Scientist: The target is a GCN5-related N-acetyltransferase from Cyanophyceae.

Target sequence: MLDLPDQMLTLQTPRLMLRKITIEDAEDIFAYASDPQVTRYTLWDHHQSIQDTYEYLNNIAFKMYRSGRGMKWGIIEKESGKLIGTCSLHTESIHRRAELGYVLAREYWGQGLMTEAAQAAIAFGFHVMHLLRIQAYCAVDNIGSARVLEKSGMQFEGILHNYVFTKNRPWDVKMYAITRSLDFIL

Starting minibinder: MTRLEQLKALDAEAYRRGDRRAVLILFQARLNLWAGEKLKASGSPKDLERAKEMFRNTMRYIELAQEHAGPDPVLDSIYEEVAREVQ

Colleague: Every structure and binding outcome here is a computed prediction, not a measurement.

Scientist: What does Y15->T/L24->F in the binder do to the strength of the complex?

Colleague: It is predicted to weaken it. T15 loses the tyrosine's contact with target H130, while F24 keeps the leucine's hydrophobic partners and adds target F124. Either mutation could be responsible.

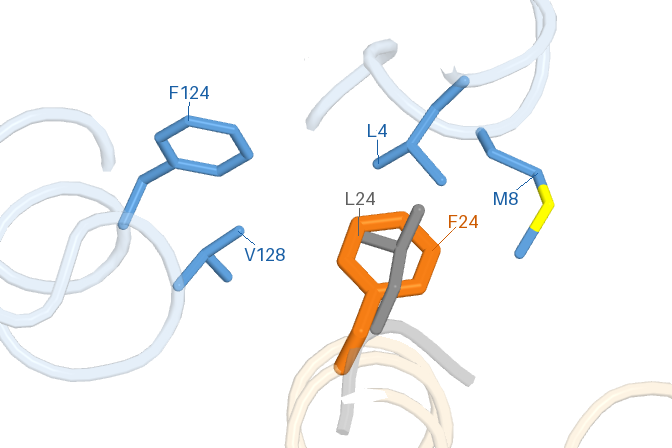
L24->F near target L4, M8, F124 and V128, with the old side chain gray, the new one orange and target residues blue. Each close-up shows one of several predicted models, with close polar atoms joined by dashes; a bond that most other predictions lack is treated as absent in the text.

Scientist: I need a binder at least as good as the start. Does E5->D/K8->L/F27->R clear that bar?

Colleague: No, it is predicted to fall far short. No reliable bound arrangement emerges. Originally, E5 has no stable partner, K8 meets target H127 and F184, and F27 rests against target A123, F124, H127 and V128. Putting a charge into that largely nonpolar patch is a plausible cause.

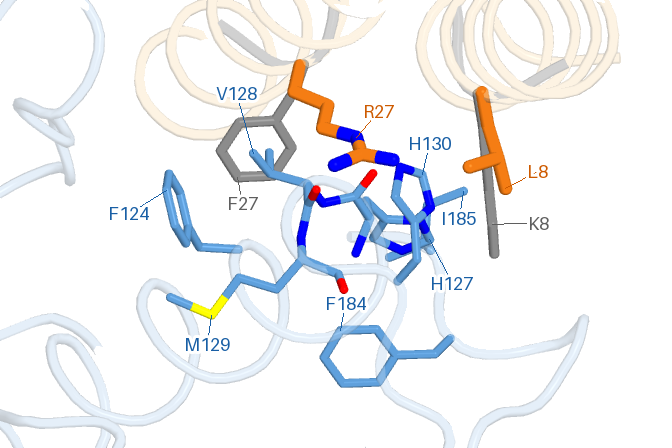
F27->R and K8->L laid onto the starting pose, near target F124, H127, V128 and F184.

Scientist: Is D11->H/Y15->N beneficial for engaging the target?

Colleague: Yes, a benefit is predicted, making this the current lead. D11 only grazes target H127, whereas H11 lies against it and hydrogen-bonds to its backbone. N15 replaces ring packing with a hydrogen bond to target H130. Either bond may help.

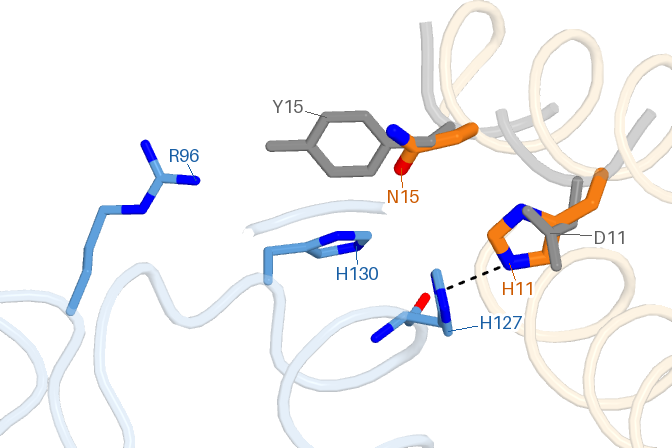
Y15->N and D11->H with target R96, H127 and H130.

Scientist: Is binding enhanced by N57->E/Q87->R?

Colleague: No, predicted binding is diminished. Position 57 still just brushes target Q12, and 87 stays off the interface. Binder K46 loses its salt bridge to target E79, but the mutated residues' contacts explain little.

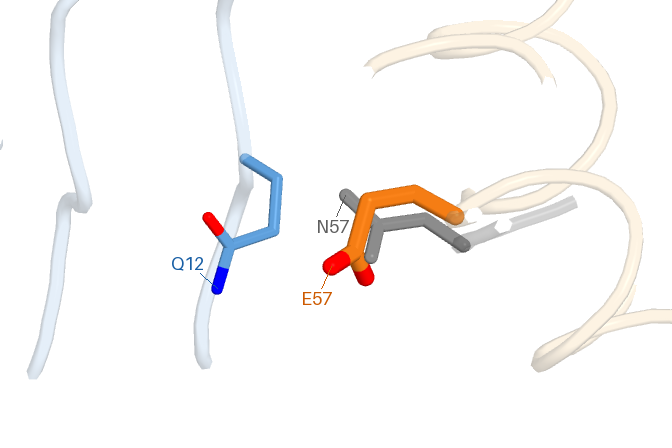
N57->E beside target Q12.

Scientist: Is the effect of F27->Q/A35->W/M54->L on affinity positive, negative or null?

Colleague: Strongly negative, as modelled. Polar Q27 loses target A123 and F124, and L54 loosens contact with target Q12, T13 and P14. W35 adds target T13 and E116, apparently without making up for the lost packing.

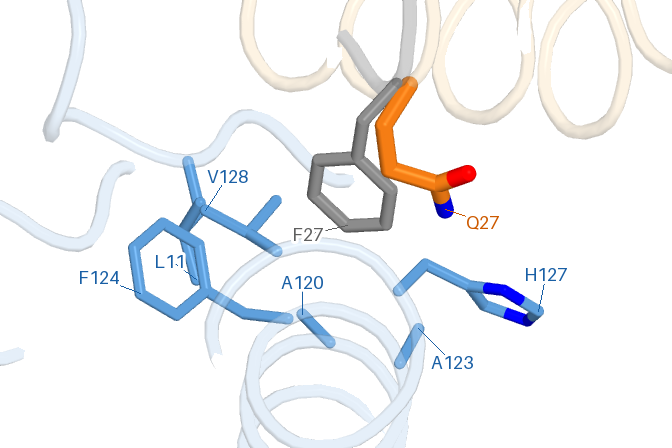
F27->Q facing target A123, F124, H127 and V128.

Scientist: Compared with the current lead, does F27->L/R30->W/N57->Y improve binding?

Colleague: No, predicted binding declines sharply. L27 loses target F124 and V128, suggesting that a smaller hydrophobic residue cannot span this patch. W30 keeps the arginine's contact with target L186, and Y57 settles against target Q12.

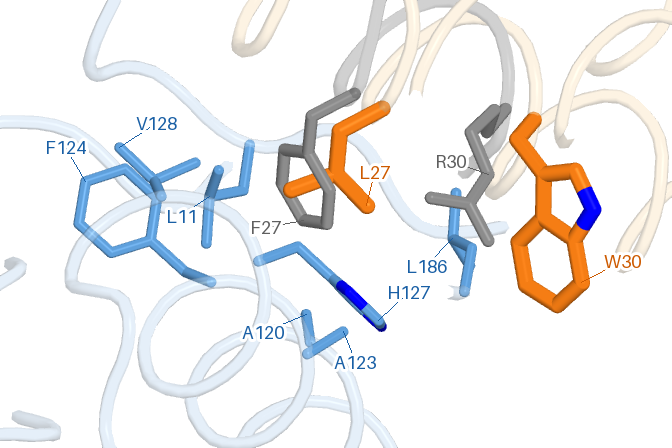
F27->L and R30->W with target A123, F124, H127, V128 and L186.

Scientist: What does N15->M/R50->P do to the complex?

Colleague: It weakens it in the prediction. M15 touches target H130 without the hydrogen bond. P50 removes a positive charge near target R15, but proline may distort the binder's third helix, where K46 loses its salt bridge.

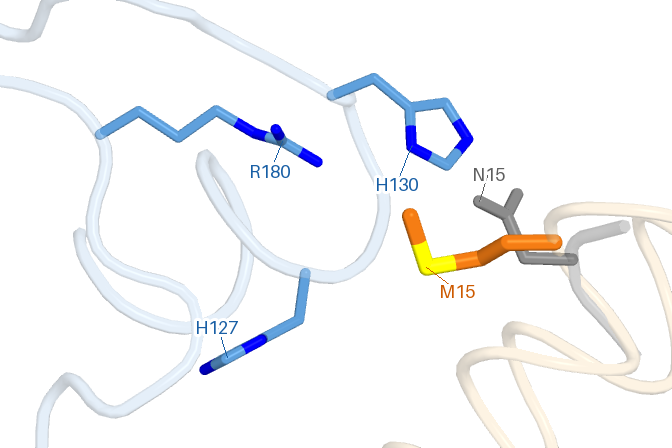
N15->M near target H127, H130 and R180.

Scientist: Does R21->F/R30->Y/N32->Y at least match the current lead?

Colleague: No, its computed binding falls far short. Position 21 still meets target M8, position 30 moves from target L186 to F184, and Y32 gains a hydrogen bond to target Q12. The whole binder shifts, perhaps to accommodate the rings, so blame is hard to assign.

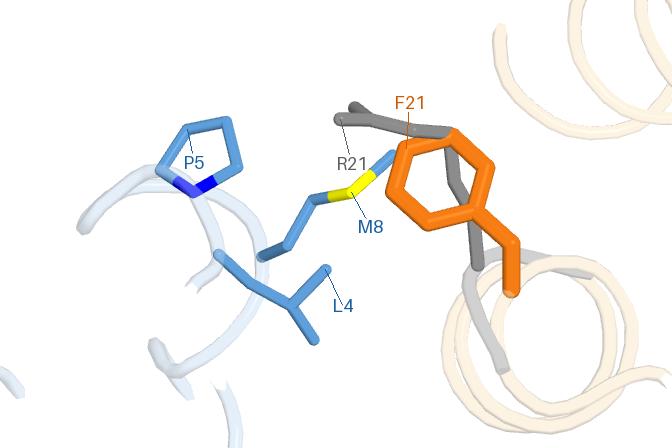
R21->F beside target L4, P5 and M8.

Scientist: Can H11->I/S42->W be regarded as beneficial?

Colleague: Yes, it is predicted to help and becomes the current lead. W42 reaches target P14 and R15, where serine had no lasting contact. I11 gives up the backbone hydrogen bond but stays against target H127, whose backbone now bonds to binder N15. The broad tryptophan ring may contribute by burying more surface.

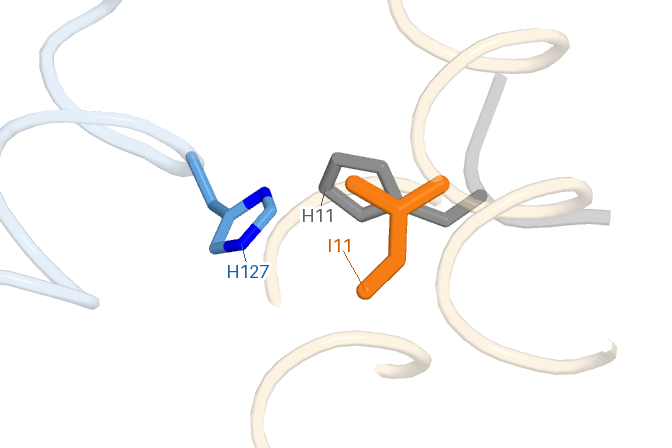
H11->I beside target H127.

Scientist: Does I25->P/R50->E enhance binding?

Colleague: No, predicted binding is essentially unaltered, so the current lead stays. P25 retains contact with target M8, and E50 forms a salt bridge with target K78, which arginine only skimmed. That gain might offset the cost of proline in a helix.

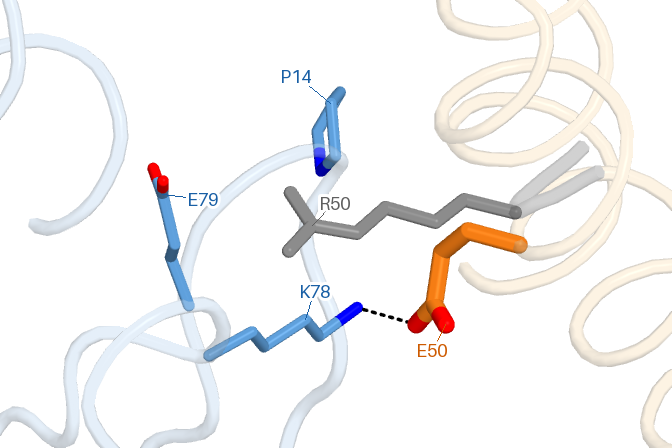
R50->E near target P14, K78 and E79.

Scientist: How does W34->R/W42->R/L64->R affect affinity?

Colleague: The predicted effect is negative. W34 covered target T13, P14 and L186, W42 covered target P14 and R15, and L64 grazed target M8. None of the arginines holds a contact, suggesting that rings suit the surface around that proline better than flexible charges.

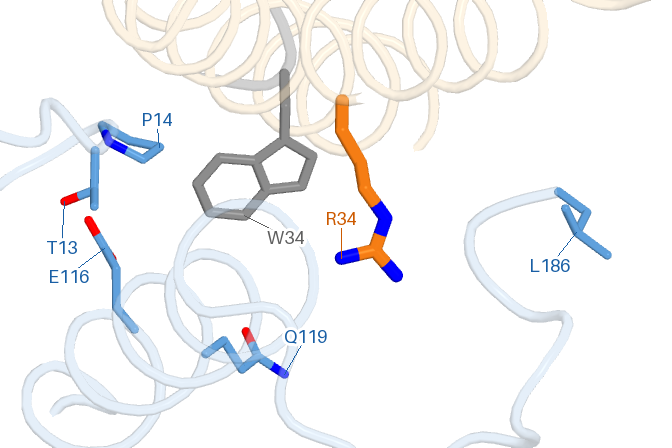
W34->R with target T13, P14, E116, Q119 and L186.

Scientist: Does V23->I/L31->N/Y61->I improve on the current lead?

Colleague: No, modelled binding declines. N31 trades packing against target L11 and Q12 for a bond to the latter's backbone, possibly a poor exchange for hydrophobic burial. I23 adds target H130, while I61 loses faint contacts with target Q7 and M8.

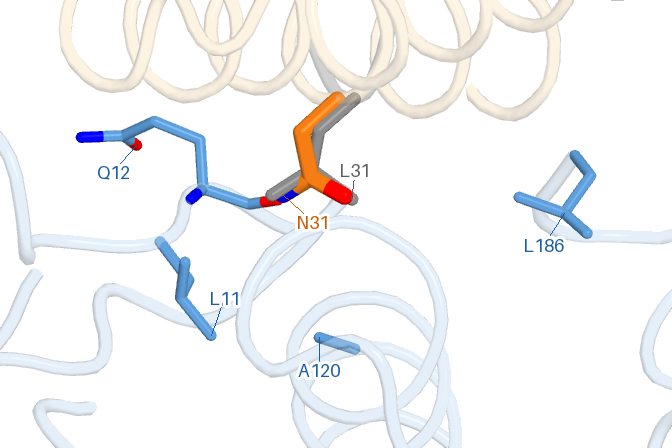
L31->N among target L11, Q12, A120 and L186.

Scientist: What does Q28->L/L39->Y do to binding strength?

Colleague: It is expected to weaken it greatly. Leucine touches target M8 but cannot make glutamine's hydrogen bonds to the backbone of target M8 and T10. Y39 stays on target P14 and adds a bond to its backbone. The lost bonds are a plausible cost, though neither mutation is isolated.

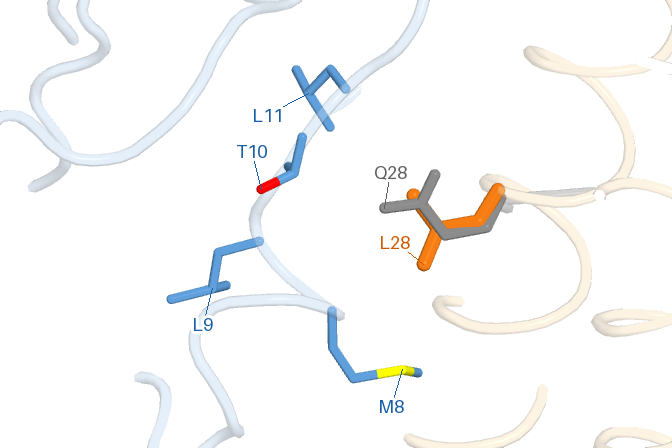
Q28->L beside target M8, L9, T10 and L11.

Scientist: Does V23->T/L39->Y clear the bar set by the current lead?

Colleague: No, it falls far short in the prediction. The more polar T23 nearly lets go of target V128, and Y39 again bonds to target P14. Both designs with Y39 fare badly, which casts suspicion on it without proving it responsible.

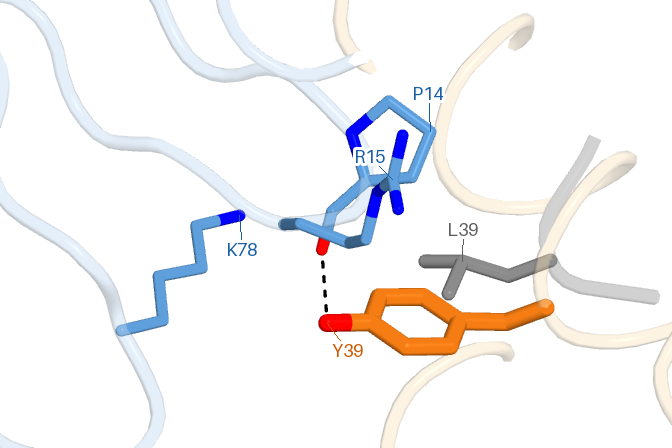
L39->Y near target P14, R15 and K78.

Scientist: Is R20->W/F27->W/A35->W beneficial?

Colleague: No, it is predicted to be highly detrimental. Position 20 remains peripheral, W27 keeps the phenylalanine's partners and adds target L11, and W35 loses target T13. Binder K8, I11 and N15 all lose contacts with target H127, so the extra bulk may displace the first helix.

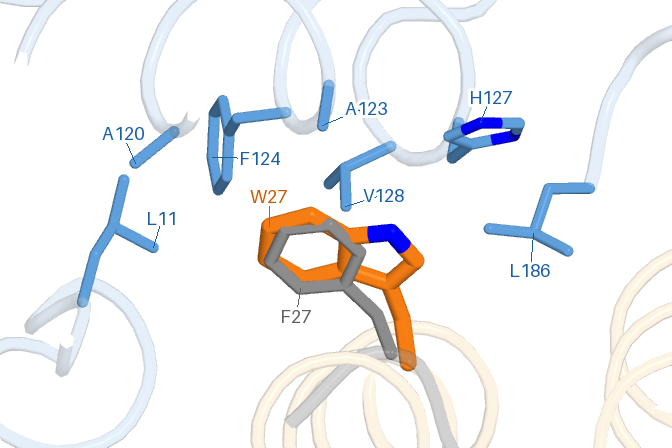
F27->W facing target L11, A123, F124, H127 and V128.

Scientist: Is binding enhanced by K8->S/N15->Y/R30->W?

Colleague: Yes, predicted binding is enhanced, and this becomes the current lead. W30 exchanges a backbone bond to target L186 for packing against target A123 and H127. S8 hydrogen-bonds to that histidine in place of lysine's packing, while Y15 loses its backbone bond there but stays on target H130. W30 appeared earlier in a much poorer design lacking F27, so its surroundings probably matter.

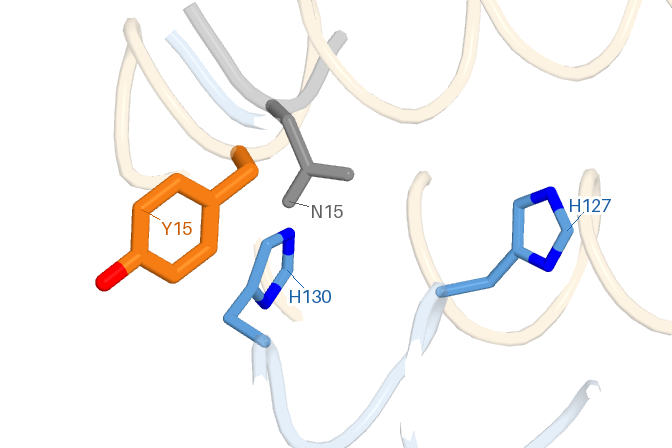
N15->Y with target H127 and H130.

Scientist: Is the effect of S8->F/L24->F/L31->R positive, negative or null?

Colleague: Strongly negative for predicted affinity. F8 touches target H127 without serine's hydrogen bond, and F24 leaves target M8 while gaining L2, L4 and F124. R31 bonds to the backbone of target Q12 but brings charge against nonpolar target L11 and A120, which is probably costly.

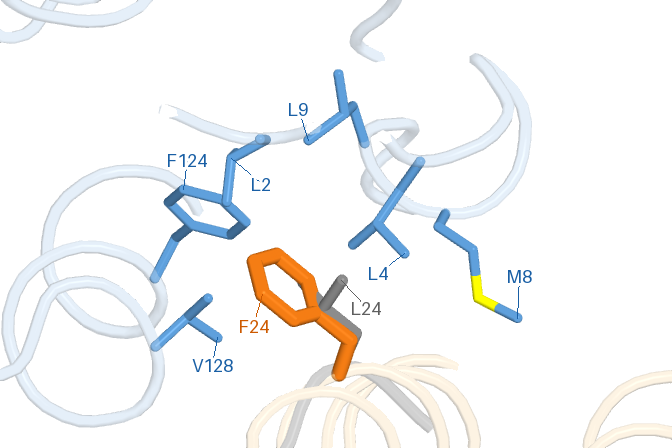
L24->F among target L2, L4, M8, F124 and V128.

Scientist: Which design is best overall?

Colleague: The one carrying K8->S/D11->I/R30->W/S42->W, with position 15 back to tyrosine. Its predicted binding is far better than the start's.

Final sequence: MTRLEQLSALIAEAYRRGDRRAVLILFQAWLNLWAGEKLKAWGSPKDLERAKEMFRNTMRYIELAQEHAGPDPVLDSIYEEVAREVQ

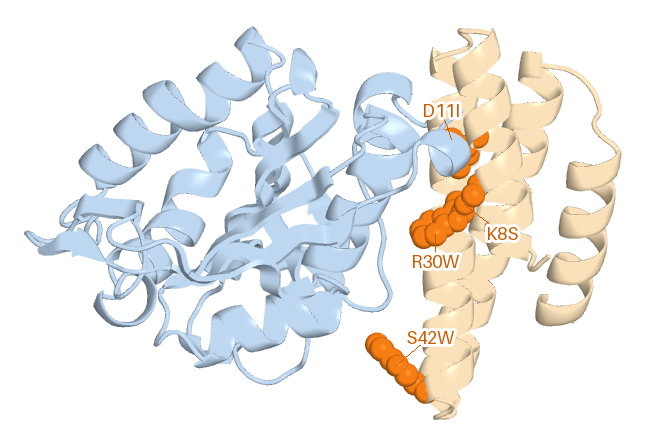
The final complex, with the target pale blue, the binder pale orange and side chains that differ from the start as orange spheres.

Scientist: What does this target want from a binder?

Colleague: The predictions favor a mostly hydrophobic second helix, although mutations come in groups, so individual roles are inferred. F27 spans target A123, F124, H127 and V128, flanked by aliphatic V23, L24 and L31 and aromatic W30. Q28 supplies an amide for the target backbone around M8 and T10, while W34, small A35, L39 and W42 surround target P14.

From the first helix, small polar S8 and nonpolar I11 meet target H127, and tyrosine or asparagine at 15 meets target H130. At the edge, binder K46 pairs with target E79.

The predictions disfavor designs that replace F27, remove the amide at 28, put polar or charged residues at 23, 31 or 34, or add bulky rings at 24, 35 or 39, even when new contacts appear.